# Side-chain swaps in a minibinder against a TlpA family reductase

The target is a TlpA family protein disulfide reductase from Thalassotalea.

Target sequence: MTKFFQRFGSMIFALAVSWCANAGSEPSEQLKSRLSALEGQVVYVDFWASWCGPCRQSFPWLNVMQAQYKSRGFTVLSVNVDAKKSFALAFLEEFPASFEVIYDPKGKIARQYDLRGMPSSFIVDRTGEVVATHVGFNEQKQQQYEQEIIALLK

Starting binder sequence: DWYIIEKVRLKNKKVYEIQLPEELKGLKEVGMNVEGINDNEIEVIFYVKPNVDAEEVKKIIRKYIEKLKKQ

Folding the sequences together gives this model.
């Protein structure tokens, strides 16, 4: 008789776990959790959209940067701001990402960081501090951002 | 091969409030650049590849810009 009641309590516990999983799917919490897990590394956080022209130039460069500097403790982490995920996925078919993508379709992360352009990015150092913020991307900015990253990896 | 077909400054708008017009979403030959000029003003630049019907795209963009200015 006592064993029967113990099995019933276990089923209630499983329902609570399901509720917690839904609460933990928020994009801002995903970004915070990923940055915390990446502490000790230099992290390039890239905000992008499928409609963003300069993002077509930055994506190949980001893949190269991650491949080249991964062993030195460098990670690219991206945040997509498309209102529909399907547009982001279509972009990724043409411009594959070797790095993680967090989807922010409601723009909560974008508003939190008050983005000043597209693309935008920031660099987090090994202690978890934001040490650079960027707006836009072109050949000159690529060189600047690369130099900033290399300096932090020393 | 990309060229600018429209450039506009919008007051009282934020970068994250701008999306590509629905009629242009999914077109690989149309792109947009959005940048904050100051706390209350942004610049939006639309560009296309040469094989696009530029007049039709420009009409859609101008209609969208007028809608944004009224908000």

All structures and binding effects described here are computed, not measured.

## Lys25Gln

The first variant changes binder loop residue Lys25, whose contacts are unknown because the starting design cannot be placed reliably on the target. The result is a large predicted gain, and this variant becomes the parent sequence. Gln25 rests against target Phe87. A neutral amide may suit this aromatic surface better than a charged lysine does.

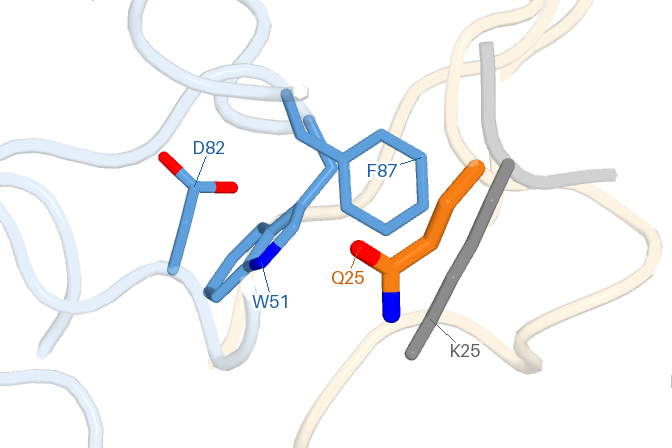
Lys25Gln near target Trp51, Asp82 and Phe87, with the old side chain gray, the new one orange and target residues blue. Only one of the repeated predictions is pictured each time, with dashes for its possible hydrogen bonds; the text follows the consensus of the predictions, so the two can differ.

## Lys14Glu and Lys28Gln

Binder Lys14 grazes target Asp114, and binder Lys28 lightly contacts target Arg56 and Glu94. Swapping both brings a large predicted loss, so the parent sequence stands. Gln28 keeps the same faint contacts, while Glu14 puts a negative charge beside Asp114. Repulsion is a likely cause, although the two swaps are not separated.

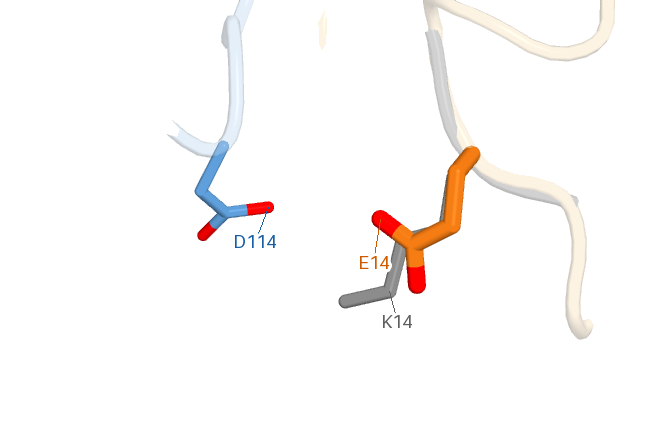
Lys14Glu beside target Asp114.

## Val34Ile

Val34, in the binder's second strand, lies against target Trp51 and forms a backbone hydrogen bond with target Met118. Isoleucine gives a predicted gain and is carried forward. It keeps both interactions and adds side-chain contact with Met118, so its extra carbon probably fills hydrophobic space. Elsewhere, binder Gln19 settles against Trp51 and binder Glu35 leaves target Val135.

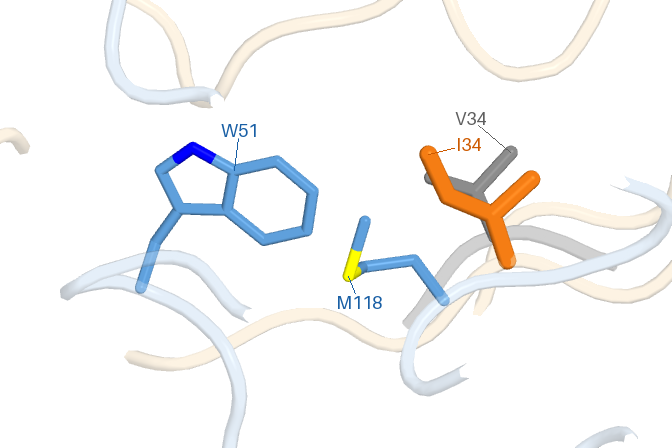
Val34Ile with target Trp51 and Met118.

## Val15His

Binder Val15 sits in a loop against target Leu115, Arg116 and Gly117. With histidine, the predicted loss is large and the swap is dropped. His15 retains these contacts and adds a hydrogen bond to the Leu115 backbone, but binder Lys14 loses a salt bridge with target Asp114, and binder Asn38 a hydrogen bond to Arg116. The ring may fit poorly where a compact side chain sat.

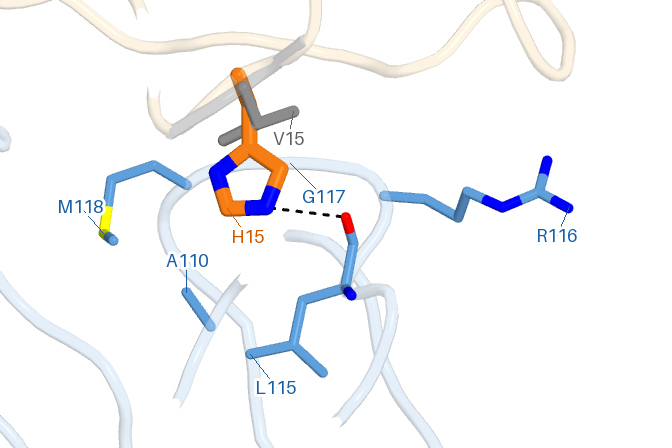
Val15His with target Ala110 and Leu115 through Met118.

## Asn38Gln

Binder strand residue Asn38 shares a hydrogen bond involving backbone atoms with target Arg116. Lengthening it to glutamine leaves predicted binding about the same, and the parent sequence is retained. Gln38 makes the same kind of bond, suggesting that side-chain length matters little here.

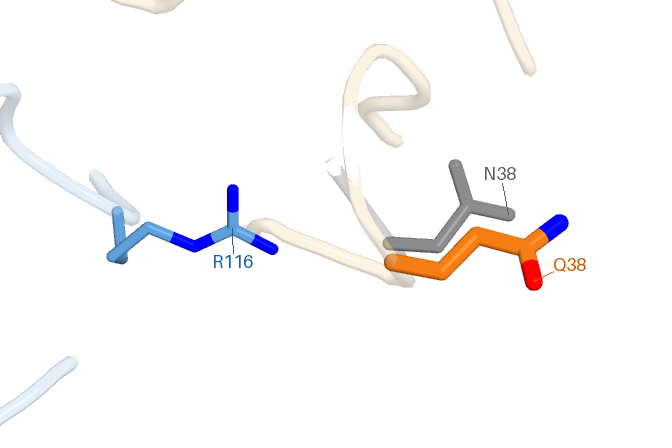
Asn38Gln beside target Arg116.

## Tyr16Trp

Binder loop residue Tyr16 leans on Ala110 and Arg111 in a target helix. A predicted gain follows the swap, and Trp16 joins the parent sequence. The larger ring also reaches target Asp114. This wider coverage seems to outweigh the loss of two binder interactions: the Lys14 salt bridge to Asp114 and the Asn38 hydrogen bond to target Arg116.

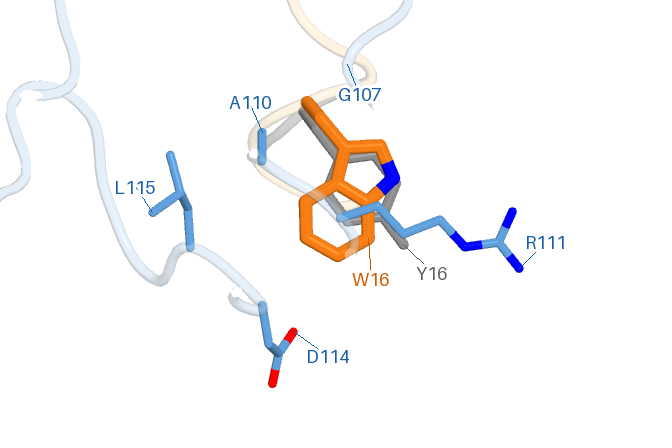
Tyr16Trp with target Gly107, Ala110, Arg111, Asp114 and Leu115.

## Val15Pro, Val30Phe and Asp39Ser

Binder Val15 contacts target Leu115 through Gly117, binder Val30 skims target Arg56, and binder Asp39 forms a salt bridge with target Arg116. Together the swaps cause a large predicted loss, and none is kept.

Pro15 preserves the valine's contacts, Phe30 gains a backbone hydrogen bond to Arg56, and Ser39 trades the salt bridge for a backbone hydrogen bond. Binder Gln19 also separates from target Trp51, and binder Lys28 loses a salt bridge with target Glu94. The missing charge pairs or proline's constrained backbone could each contribute.

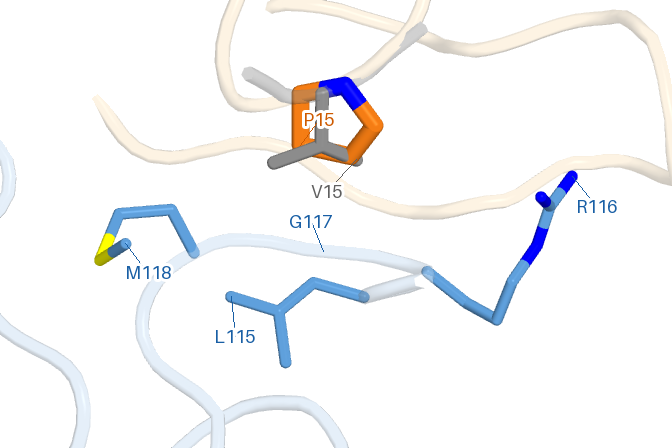
Val15Pro with target Leu115 through Met118.

## Leu27Thr

Binder loop residue Leu27 makes only glancing contact with target Arg56. Threonine produces no clear predicted change and is not adopted. Thr27 has no persistent target contact, so the position appears peripheral. New backbone hydrogen bonds from binder Met32 to target Gly53 and binder Asn38 to target Arg116 bring no evident benefit.

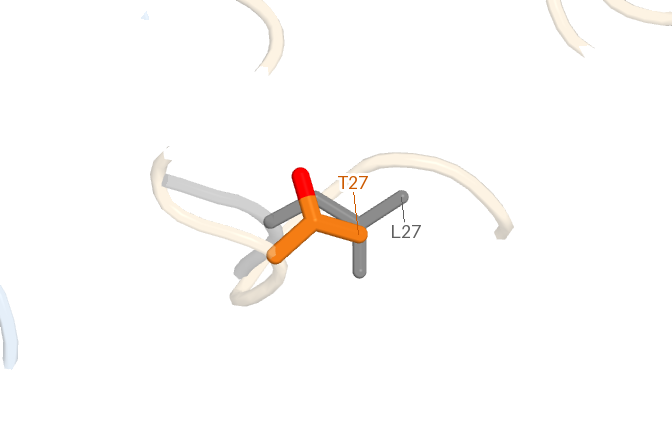
Leu27Thr, with no target residue close enough to be drawn.

## Val15Met

This variant again replaces the binder valine lying against target Leu115, Arg116 and Gly117. It shows a large predicted loss, and Val15 stays. Met15 reaches target Met118 but gives up Arg116. Since histidine is also unfavorable, the site probably requires valine's compact, branched shape as well as a nonpolar surface.

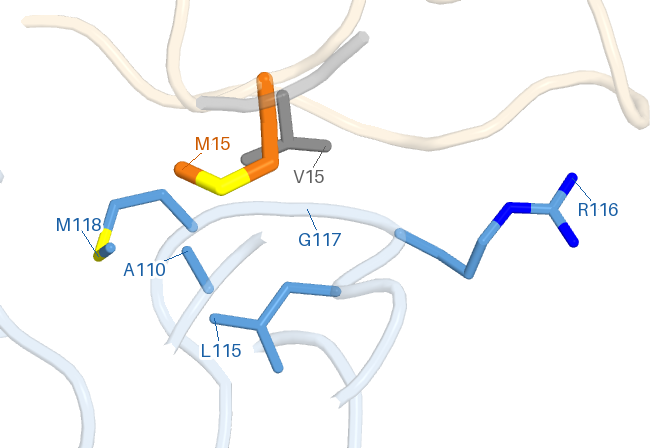
Val15Met with target Ala110 and Leu115 through Met118.

## Gln25Phe

Binder Gln25 rests against target Phe87. The swap to phenylalanine is a predicted loss and is set aside. Phe25 still meets Phe87, but binder Gln19 no longer lies against target Trp51. A rigid ring may be harder to accommodate here than a flexible amide, even beside an aromatic partner.

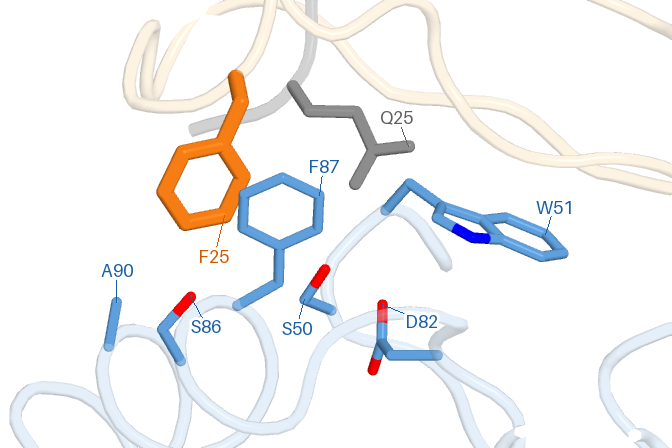
Gln25Phe with target Ser50, Trp51, Asp82, Ser86, Phe87 and Ala90.

## Gln25Tyr, Met32Ile and Asp39Gln

Binder Gln25 contacts target Phe87, binder Met32 meets target Trp51 through both its side chain and a backbone hydrogen bond, and binder Asp39 pairs with target Arg116. The combination yields a predicted loss, leaving the parent sequence unchanged.

Tyr25 stays against Phe87, Ile32 adds a backbone hydrogen bond to target Gly53, and Gln39 replaces the salt bridge with a backbone hydrogen bond. Binder Gln19 gains a bond to the target Ala83 backbone but again stops resting on Trp51. The aromatic ring at 25 and the lost charge at 39 are both plausible causes.

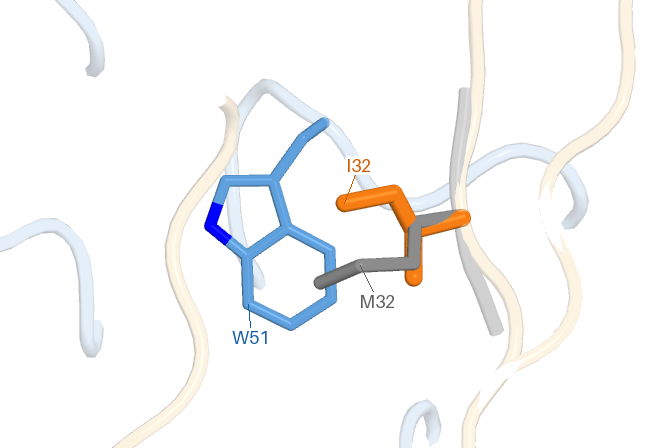
Met32Ile beside target Trp51.

## Leu20Met and Gly31Ser

Binder loop residue Leu20 lies against target Trp51, which binder strand residue Gly31 only brushes. The pair gives a predicted gain and enters the parent sequence. Met20 keeps the Trp51 contact, Ser31 lightly touches Trp51 and target Gly53, and binder Met32 gains a backbone hydrogen bond with Gly53. Binder Gln19 gives up its close fit against Trp51. A better-seated strand or methionine's flexibility may help, but neither swap is tested alone.

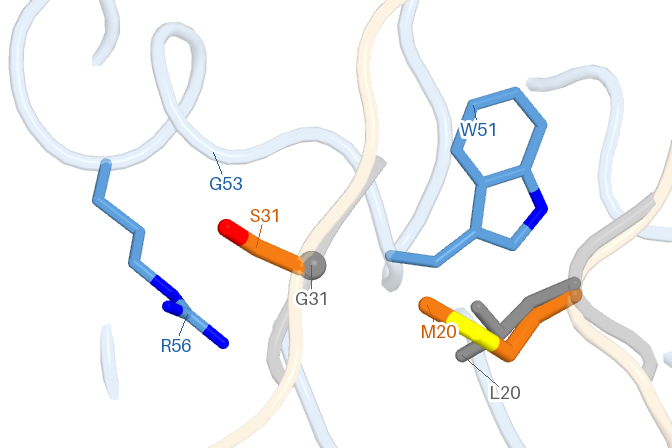
Leu20Met and Gly31Ser with target Trp51, Gly53 and Arg56.

## Asn38Ser

In the current parent sequence, binder Asn38 has no lasting target contact. Predicted binding is essentially unchanged with serine, so Asn38 remains. Ser38 makes a backbone hydrogen bond to target Arg116, while binder Met32 loses its bond to target Gly53. The position again appears tolerant of polar substitutes.

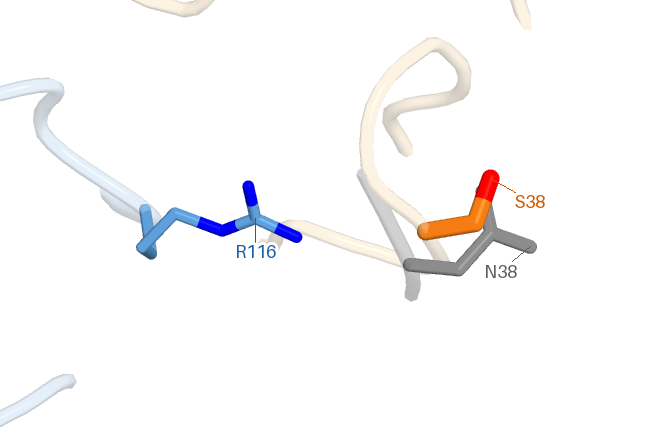
Asn38Ser beside target Arg116.

## Gln19His and Gln25Glu

Binder Gln19 hydrogen-bonds to target Trp51 and the target Val81 backbone, and rests against target Ala83. Binder Gln25 contacts target Phe87. A predicted loss results, and both glutamines are kept. His19 makes neither hydrogen bond and only grazes Val81 and Ala83. Glu25 stays against Phe87 but brings negative charge near target Asp82. Either change could account for the loss.

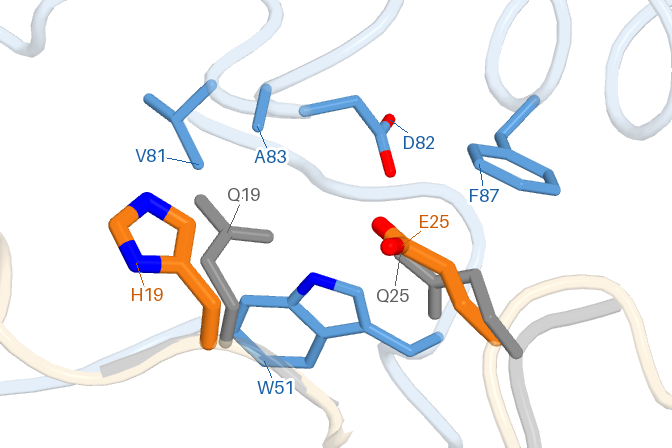
Gln19His and Gln25Glu with target Trp51, Val81, Asp82, Ala83 and Phe87.

## Ser31Val, Asn33Glu and Gly36Ala

Along the binder's second strand, Ser31 brushes target Trp51 and Gly53, Asn33 lies against target Pro54, and Gly36 forms a backbone hydrogen bond with target Arg116. This variant registers a predicted gain and becomes the parent sequence.

Val31 fits against Gly53 and target Arg56, Glu33 stays on Pro54, and Ala36 adds side-chain contact with Arg116. Binder Lys28 gains a backbone hydrogen bond to Arg56, and binder Glu35 returns to target Val135. The strand may fit more closely overall, though no single swap can be credited.

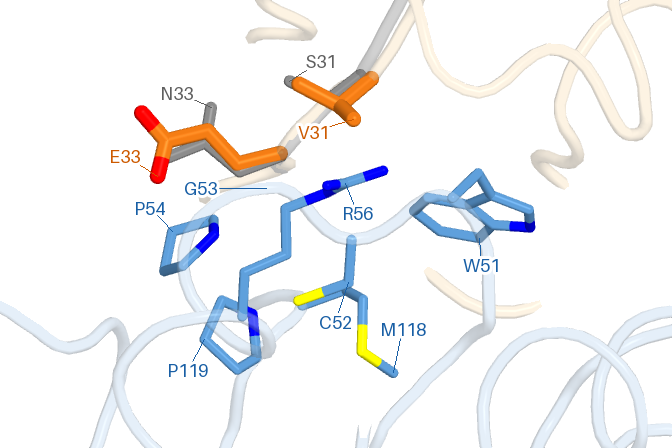
Ser31Val and Asn33Glu with target Trp51 through Pro54, Arg56, Met118 and Pro119.

## Glu22Arg

Binder loop residue Glu22 makes marginal contact with target Lys84. Reversing its charge has no appreciable predicted effect, and the swap is not retained. Arg22 forms no stable target contact and probably faces solvent.

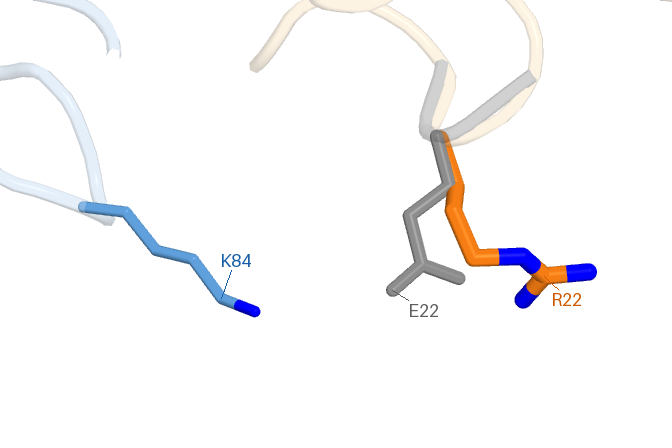
Glu22Arg near target Lys84.

## Val31Thr and Ala36Gly

Binder Val31 contacts target Gly53 and Arg56, while binder Ala36 both touches and hydrogen-bonds to target Arg116. The variant is predicted to bind about as well as the parent sequence, which stays in place. Thr31 contacts only Gly53, Gly36 keeps only the backbone bond, and binder Glu35 leaves target Val135. The lost contacts therefore seem dispensable.

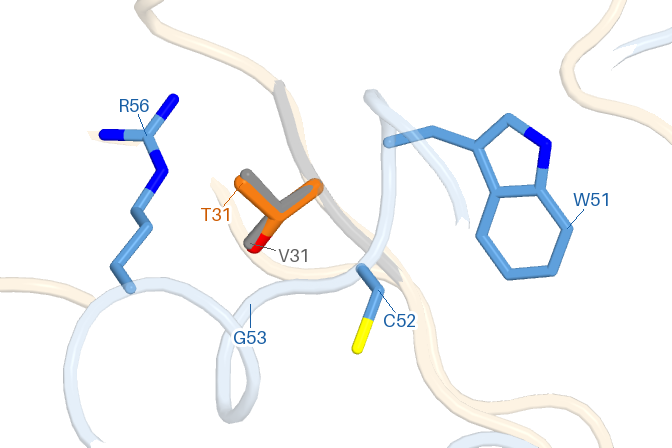
Val31Thr with target Trp51, Cys52, Gly53 and Arg56.

## Final design and interface preferences

The best design overall carries Tyr16Trp, Leu20Met, Lys25Gln, Gly31Val, Asn33Glu, Val34Ile and Gly36Ala. It shows a large predicted gain over the start, and its interface is modelled with confidence.

Final binder sequence: DWYIIEKVRLKNKKVWEIQMPEELQGLKEVVMEIEAINDNEIEVIFYVKPNVDAEEVKKIIRKYIEKLKKQ

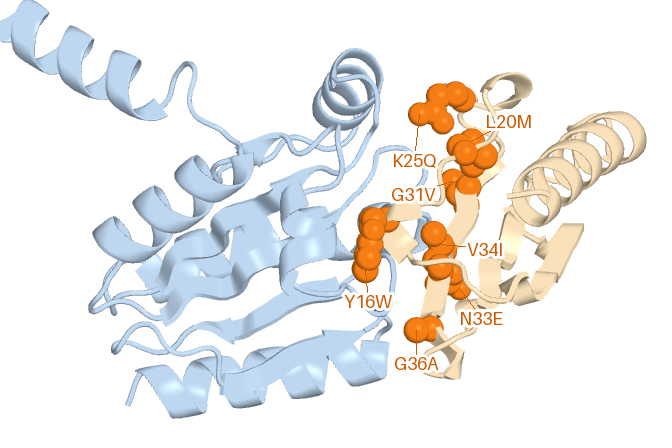
The whole final complex, with the target pale blue, the binder pale orange and side chains that differ from the start as orange spheres.

The predictions favor a binder strand whose positions 32, 34 and 36 make backbone hydrogen bonds to target Trp51, Gly53, Met118 and Arg116. Nonpolar binder residues Met20, Met32 and Ile34 gather around Trp51, with isoleucine preferred to valine at 34. In the binder loops, the predictions favor compact valine at 15 against target Leu115 through Gly117, broad tryptophan at 16 over target Ala110 and Arg111, and neutral glutamine at 25 against target Phe87.

Evidence from combined swaps, which is less certain, supports keeping binder Gln19 for its hydrogen bonds and binder Asp39 for its salt bridge to target Arg116. It also argues against acidic residues at binder positions 14 and 25, near target Asp114 and Asp82. The clearest features to avoid are longer or bulkier side chains at binder position 15 and lysine or an aromatic ring at 25. Binder positions 22, 27 and 38 tolerate the swaps tested with little predicted effect.